The target is a catechol 2,3-dioxygenase-like lactoylglutathione lyase family enzyme from Betaproteobacteria.

Target sequence: MNPLSASSVTCMLPVKDLDRARRFYEDALGLEPLGAKPDGKFIYRCGGTELALFPKPEGTKAEHTAVSFRVDHISESVAALKKRGVRFADYDFPGLKTVEHVCVLGSEKAAWFEDPEGNILCLHEDIA

Starting nanobody, numbered sequentially along the chain: EVQLVESGGGLVQAGGSLRLSCVASGIIFKNNAFAWYRQPPGNERDWVATIFLDVATLADSVKGRFTVSRDNAKNTLYLQMNSLEPEDTATYYCWDYKNKIWGQGTLVTVSS

Predicted complex (target, then binder):
């Protein structure tokens, strides 16, 4: 029995300034708003999932990638998001080096950025 | 004020295992990358593993035998070394990419 196999996921992200965060997710990332909930969360549709922003005055303390967006052509997605003001991180460590903001990690390509609230975000493309 | 201290090295038979620790003092772990390097006797330091965020990468020579991890609550990096070979004999160092700081090293000797 697989109780949740067909269930959708809602990703929950803490934000310090909801208005600032909404501008980023709507204007820079282009996510479709679904609206506010009575408890103050703001919801976006993202593919077959939802992404919810909830106010948290201290913001995030997470030290890992909070959300990774699957994309088909990561270099094109990076270029498109840069034009909309997203700044991608670059790394030059042994075993973790970005070229044009993209890092190859075995079975996938990845590119990292942050929202204005300190959440670490990623794009990934599976290597077939 | 900023310091890395490795421990856990020693003498082990081929095929054995060791777990190395690197304790960081005065170093902020968040958004920082750390690495393990090793220096075989009479040779240069070689990269062994990098850990950053939720990503760990390893040198080809140790893939499948070594794993790297970190415990942010304890400000500690770990290197788990399994199926050790005599060629793994080296002084092992941790490295803080942000602060450009090495630890003092811990010696691992793998006997035949």
């Amino acid at each position: 029995m697989n109780p949740l196999s067909a269930s959708s996921v809602t990703c929950m992200l803490p934000v310090k300034d909801l208005d600032r965060a909404r501008r980023f997710y709507e204007d820079a990332l282009g996510l479709e708003p679904l609206g506010a909930k009575p408890d103050g969360k703001f919801i976006y549709r993202c593919g077959g999932t939802e992404l919810a922003l909830f106010p948290k005055p201290e913001g995030t303390k997470a030290e890992h990638t909070a959300v990774s967006f699957r994309v088909d052509h990561i270099s094109e997605s990076v270029a498109a998001l840069k034009k909309r003001g997203v700044r991608f991180a670059d790394y030059d460590f042994p075993g973790l080096k970005t070229v044009e903001h993209v890092c190859v990690l075995g079975s996938e390509k990845a590119a990292w950025f942050e929202d204005p609230e300190g959440n670490i975000l990623c794009l990934h493309e599976d290597i077939a | 004020e900023v310091q890395l201290v490795e421990s856990g090295g020693g003498l082990v038979q081929a095929g054995g295992s060791l777990r190395l620790s690197c304790v960081a003092s005065g170093i902020i772990f968040k958004n920082n990358a750390f690495a393990w390097y090793r220096q075989p006797p009479g040779n240069e330091r070689d990269w062994v593993a990098t850990i950053f965020l939720d990503v760990a990468t390893l040198a080809d020579s140790v893939k499948g035998r070594f794993t790297v991890s970190r415990d942010n609550a304890k400000n500690t990096l770990y290197l788990q070394m399994n199926s050790l070979e005599p060629e793994d004999t080296a002084t092992y160092y941790c490295w803080d990419y942000k602060n450009k700081i090495w630890g003092q090293g811990t010696l691992v000797t793998v006997s035949s």

All structures here were computed, and every effect described rests on a score for the predicted interface rather than on a measurement.

The first variant made the edit K30W in CDR1 and was a poorer predicted binder than the starting design, which remained the reference. The lysine had rested against target E63. The tryptophan instead hydrogen-bonded to target E114 and packed against it and I120, while binder F52 picked up target W112. These additions may not have made up for losing a positive side chain beside the acidic E63.

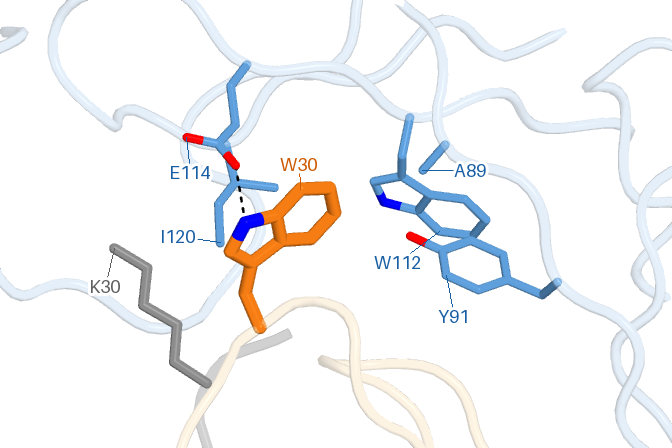
K30W near target W112, E114 and I120, with the old binder laid onto the new pose, the old side chain in gray, the new one in orange and target residues in blue. Each close-up shows one of several predicted models, with close polar atoms joined by dashes; the discussion ignores those that don't recur across predictions.

Combining T57M in CDR2 with Y97L in CDR3 left the score essentially unchanged, and neither edit was kept. T57 had packed on target G95 and hydrogen-bonded to its backbone. Methionine, which has no hydroxyl, gave up that bond but reached target L105. Leucine at 97 touched target F93 and P94, as tyrosine had. The edits could each have been neutral or could have offset one another.

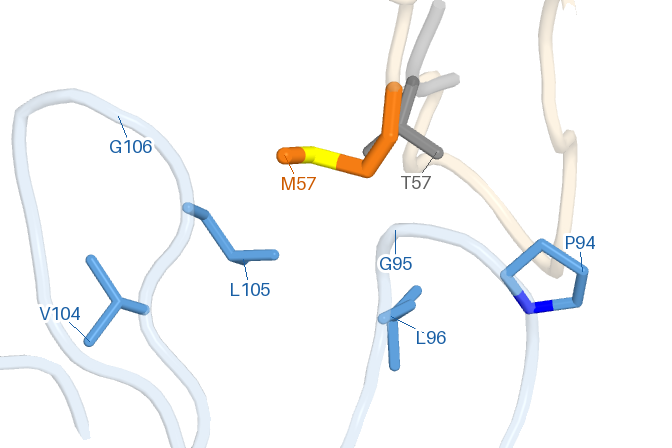
T57M with target G95, L96 and L105.

The CDR2 edits T50K and L53R together brought a large predicted loss. In the reference, T50 hydrogen-bonded to the backbone of target P94, and L53 lay against target W112 and I120. The variant could not be placed on the target with any confidence, so its contacts offered no explanation. Two long, charged side chains had arrived at once, and this result could not say which was responsible. The reference stood.

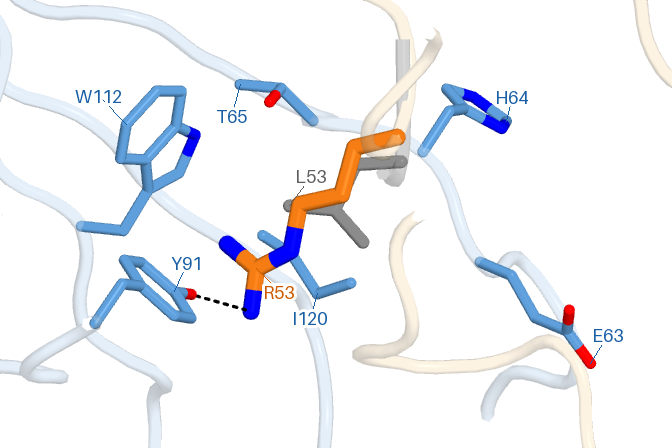
L53R with target E63, H64, Y91, W112 and I120.

A variant carrying F52L and D54E, both in CDR2, was superior by the score and became the reference. F52 had packed on target Y91, F93 and L96. The smaller leucine kept Y91 and L96, and binder T50 now touched F93. Glutamate at 54 preserved the aspartate's contact with target H64 and its hydrogen bonds to the side chain and backbone of target T65, and it also packed against T65. Its extra methylene may have let the carboxylate reach these partners more comfortably, although the gain belonged to the pair.

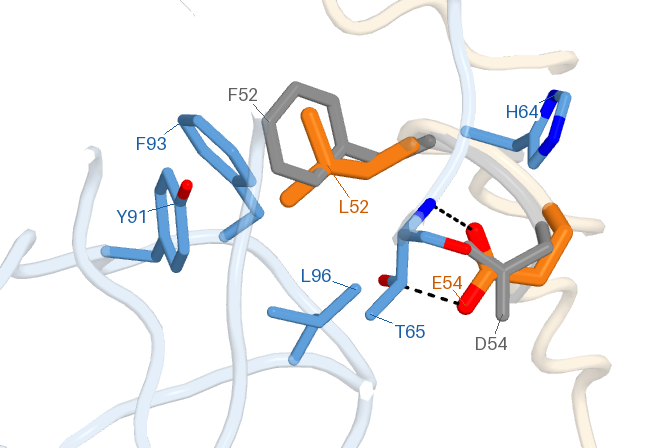
F52L and D54E with target H64, T65, Y91, F93 and L96.

Y97F gave a further predicted gain and was carried forward. This CDR3 ring lay against target F93 and P94 both before and after the edit. Nearby, binder V55 gained contact with target L96, and T50 lost its contact with F93. The tyrosine hydroxyl had made no hydrogen bond to the target, so removing it plausibly spared the cost of holding a polar group against a nonpolar patch.

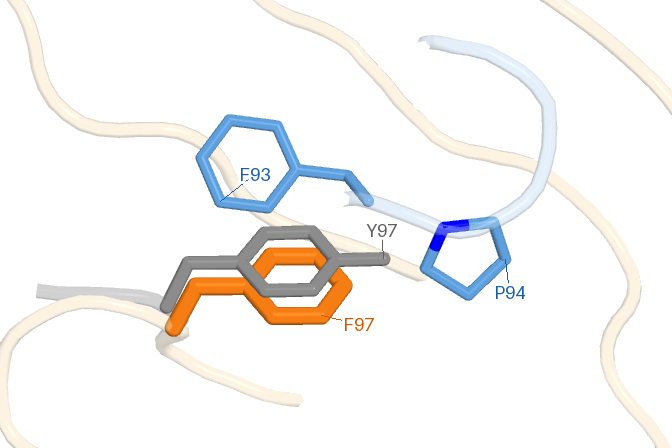
Y97F with target F93 and P94.

Tried alone on this reference, T57M was inferior by the score and was dropped. Methionine packed on target G95 and L96, but the hydrogen bond to the G95 backbone again disappeared. Glycine leaves its backbone unusually accessible, and a short polar side chain seemed to use that better than a long hydrophobic one. In the earlier pairing, Y97L may have masked this cost.

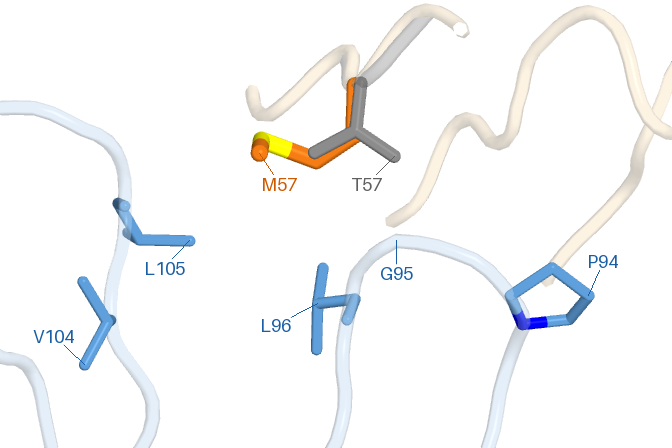
T57M with target G95, L96 and L105.

Enlarging the CDR3 ring with F97W produced a poorer predicted binder, so phenylalanine stayed. Tryptophan held on to target F93 but not P94. CDR1 contacts changed too: binder K30 left target E63 for I120 and a hydrogen bond to the G118 backbone, while binder N31 hydrogen-bonded to target E114. Changes so far from the edit suggested that the bulky indole had nudged the binder into a less favorable seating.

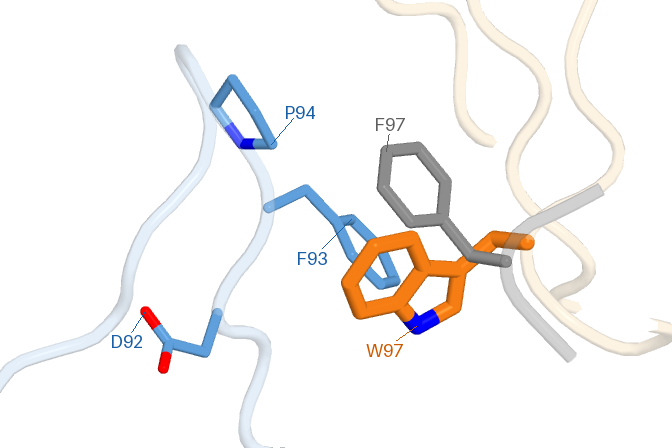
F97W with target D92, F93 and P94.

T50I with L53P led to a large predicted loss and was discarded. Isoleucine at 50 packed on target F93 and P94 but no longer hydrogen-bonded to the P94 backbone. Proline at 53 touched target E63 in place of W112 and I120. The unedited binder E54 also lost target H64 and both bonds to T65, turning to Y91 and W112, while binder L52 gained target F93. Proline restricts the backbone and may have reshaped CDR2, but its effect could not be separated from that of the isoleucine.

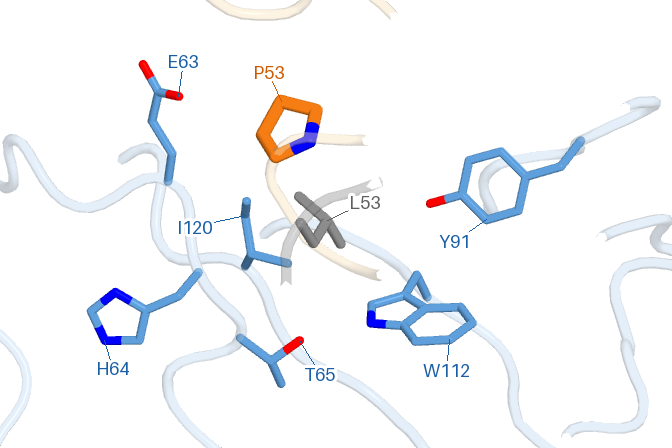
L53P with target E63, H64, T65, W112 and I120.

The next variant, K30I with L53Y, was inferior by the score, and the reference was retained. Isoleucine at 30 still touched target E63, though without a complementary charge. Tyrosine at 53 kept the leucine's packing on target W112 and I120 and added a hydrogen bond to target Y91. Binder T50 regained target F93, while V55 lost target L96. The missing charge or the rigid ring could have caused the loss; either way, an added hydrogen bond did not ensure a better score.

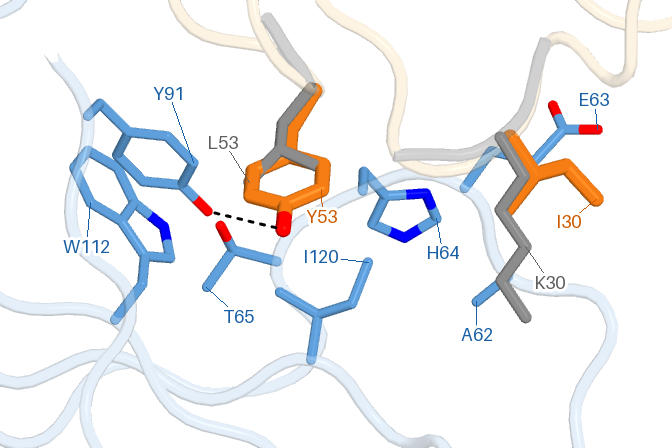
K30I and L53Y with target E63, Y91, W112 and I120.

L53R on its own made a better predicted binder and became the reference. Where leucine had packed on target W112 and I120, arginine kept I120, extended along target E63 and H64, and hydrogen-bonded to Y91. Arginine offers a flexible hydrocarbon stem and a charged, hydrogen-bonding tip, which probably suited this border between nonpolar and polar surface. The result also pointed to T50K as the likelier cause of the earlier failure of T50K with L53R, although the reference had changed since then.

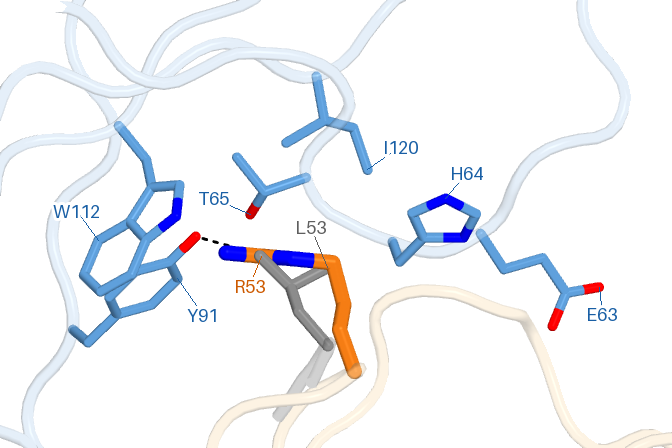
L53R with target E63, H64, Y91, W112 and I120.

With F97L the score stayed about level, and F97 was retained. Leucine still packed on target F93 but lost P94. Neither an aromatic ring nor the P94 contact therefore appeared essential at this position, which made bulk the more plausible problem with tryptophan. A medium-sized hydrophobic side chain against F93 seemed to be enough.

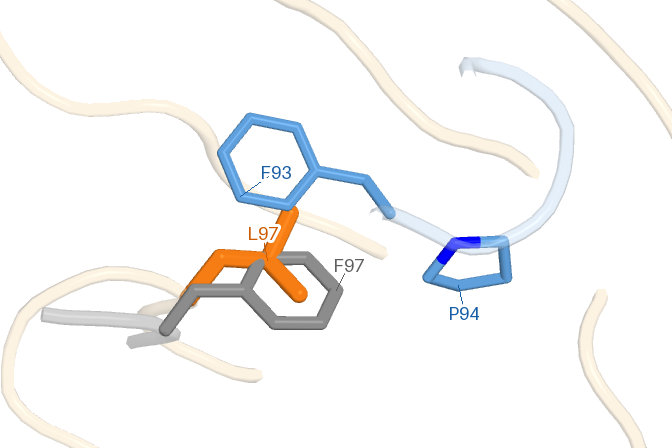
F97L with target F93 and P94.

R53I resulted in a predicted loss and was not adopted. Isoleucine returned to the leucine-like contacts with target W112 and I120, giving up E63, H64 and the hydrogen bond to Y91. This supported the view that the position benefited from length and a polar tip as well as hydrophobic packing.

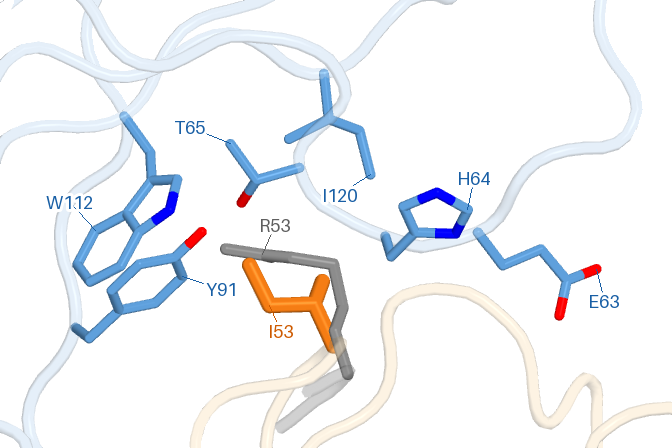
R53I with target E63, H64, Y91, W112 and I120.

Removing a side chain with E54G made a far poorer predicted binder, and the reference stood. Glutamate had packed on target H64 and T65 and formed two hydrogen bonds to T65, whereas glycine only grazed E63 and H64. Binder R53 and R70 formed new salt bridges to target E114 and E63, respectively, and binder L52 gained target F93, while framework N72 lost its packing on E63. The new salt bridges apparently could not replace the anchor at T65, and glycine may also have loosened the loop.

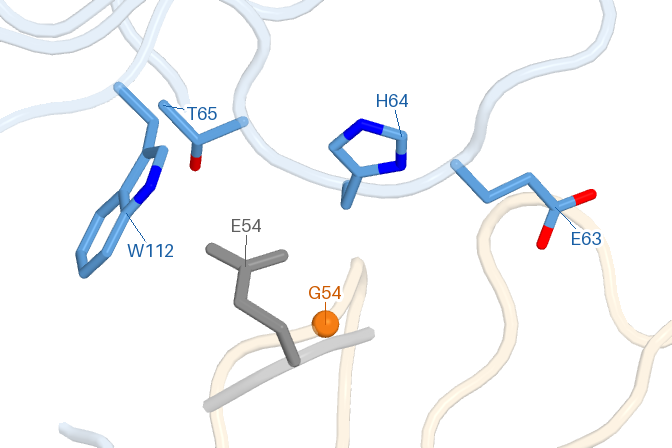
E54G with target E63, H64 and T65.

Pairing R53I with E54T was far inferior by the score, so both edits were rejected. Isoleucine touched target H64 and I120 but lacked the arginine's contacts with E63 and Y91. Threonine merely brushed target H64 and made neither bond to T65. Since R53I alone had caused a smaller loss, E54T probably added to the damage. Threonine can form hydrogen bonds, but it is shorter than glutamate and has no carboxylate.

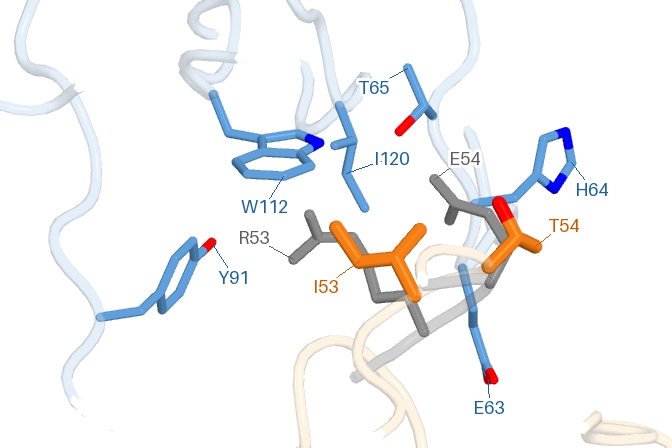
R53I and E54T with target E63, H64, T65, Y91 and I120.

In CDR1, A33R caused a large predicted loss and was set aside. Both alanine and arginine packed on target F93, so the contacts alone did not explain the drop. One possibility was that a site suited to a methyl group had too little room for a long side chain, especially one carrying a charge with no partner on the target.

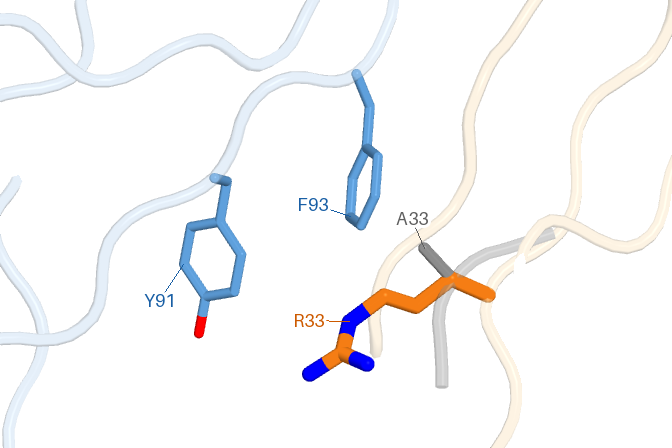
A33R with target Y91 and F93.

The edit E54P was inferior by the score and was not kept. Proline packed on target W112 and I120, abandoning H64 and the bonds to T65. Binder R53 exchanged its hydrogen bond to target Y91 for a salt bridge with E114, binder K30 and N72 lost their packing on target E63, and binder T50 gained target F93. The new hydrophobic contacts may explain why this loss was smaller than with glycine, but once again a variant without the T65 bonds fell short.

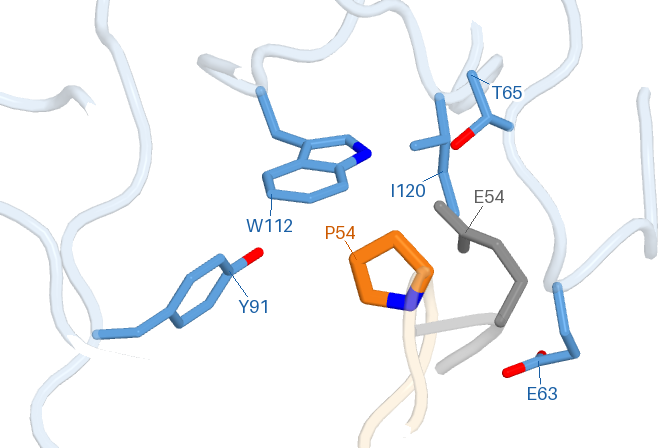
E54P near target T65, Y91, W112 and I120, with the old binder laid onto the new pose.

A33W yielded a much poorer predicted binder, leaving the reference in place. Tryptophan kept the alanine's contact with target F93 and added Y91, which might have looked attractive beside two aromatic residues. Yet a charged and an aromatic replacement had now both fared badly at this position, making size the simplest shared explanation.

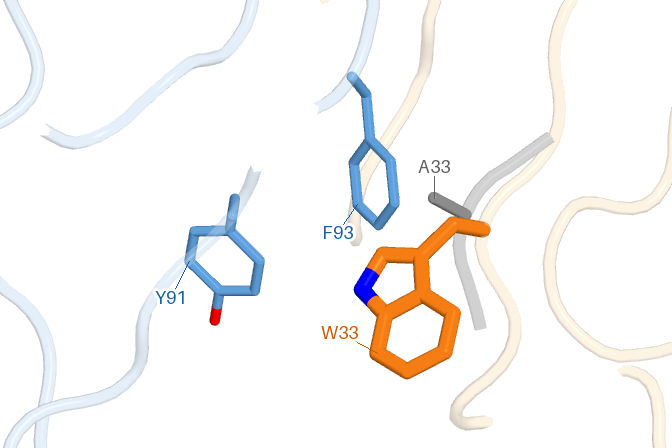
A33W with target Y91 and F93.

K30R together with the reversion L52F gave a predicted loss, and neither edit was carried forward. Arginine at 30 lay against target E63 as lysine had, preserving the positive charge. Phenylalanine at 52 kept target Y91 and L96 and regained F93, so no lost contact accounted for the result. A preference for leucine would agree with the earlier gain from F52L with D54E, but position 52 was never edited alone.

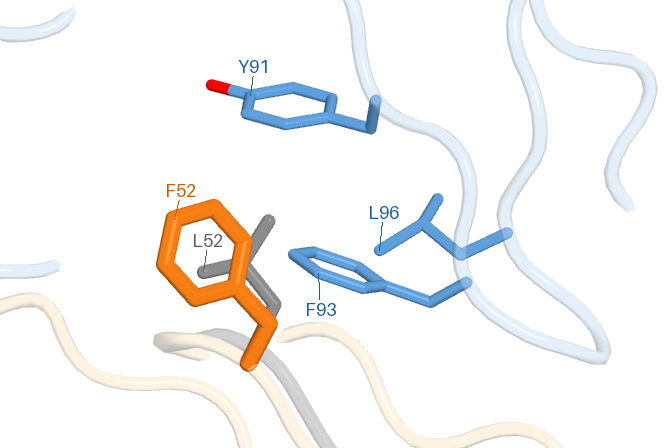
L52F with target Y91, F93 and L96.

The best design overall carried F52L, L53R, D54E and Y97F. It was a far better predicted binder than the starting nanobody, and its interface was modelled with confidence.

Final sequence: EVQLVESGGGLVQAGGSLRLSCVASGIIFKNNAFAWYRQPPGNERDWVATILREVATLADSVKGRFTVSRDNAKNTLYLQMNSLEPEDTATYYCWDFKNKIWGQGTLVTVSS

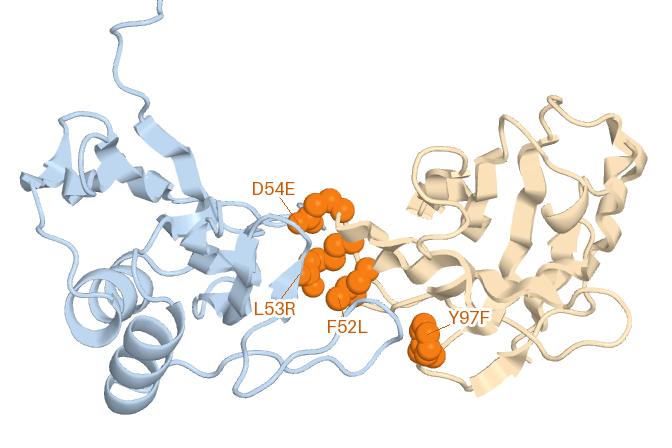
The whole final complex, with the target in pale blue, the binder in pale orange and the side chains that differ from the start as orange spheres.

Against this target, the predictions favored an interface centered on CDR2. Along the target's polar loop from E63 to T65, they favored glutamate at binder position 54, hydrogen-bonded to T65, and arginine at 53, spanning target E63, H64 and I120 and bonding to Y91. Binder K30 and framework N72 flanked target E63, and no variant that replaced the lysine improved the score.

Around target Y91 and the loop from F93 to L96, the predictions favored modest nonpolar side chains on the binder: alanine at 33, phenylalanine or leucine at 97 and, less certainly, leucine at 52. Binder T50 and T57 supplied hydrogen bonds to the backbone of target P94 and G95, though T50 was only ever edited alongside another position. Binder W47 packed on those same two residues and V55 on target L96 and W112, but neither was varied.

The predictions argued against bulk at binder position 33, tryptophan at 30 or 97, and hydrophobic replacements for the threonines or R53. They also consistently disfavored giving up the hydrogen bonds to target T65, even when new contacts appeared elsewhere.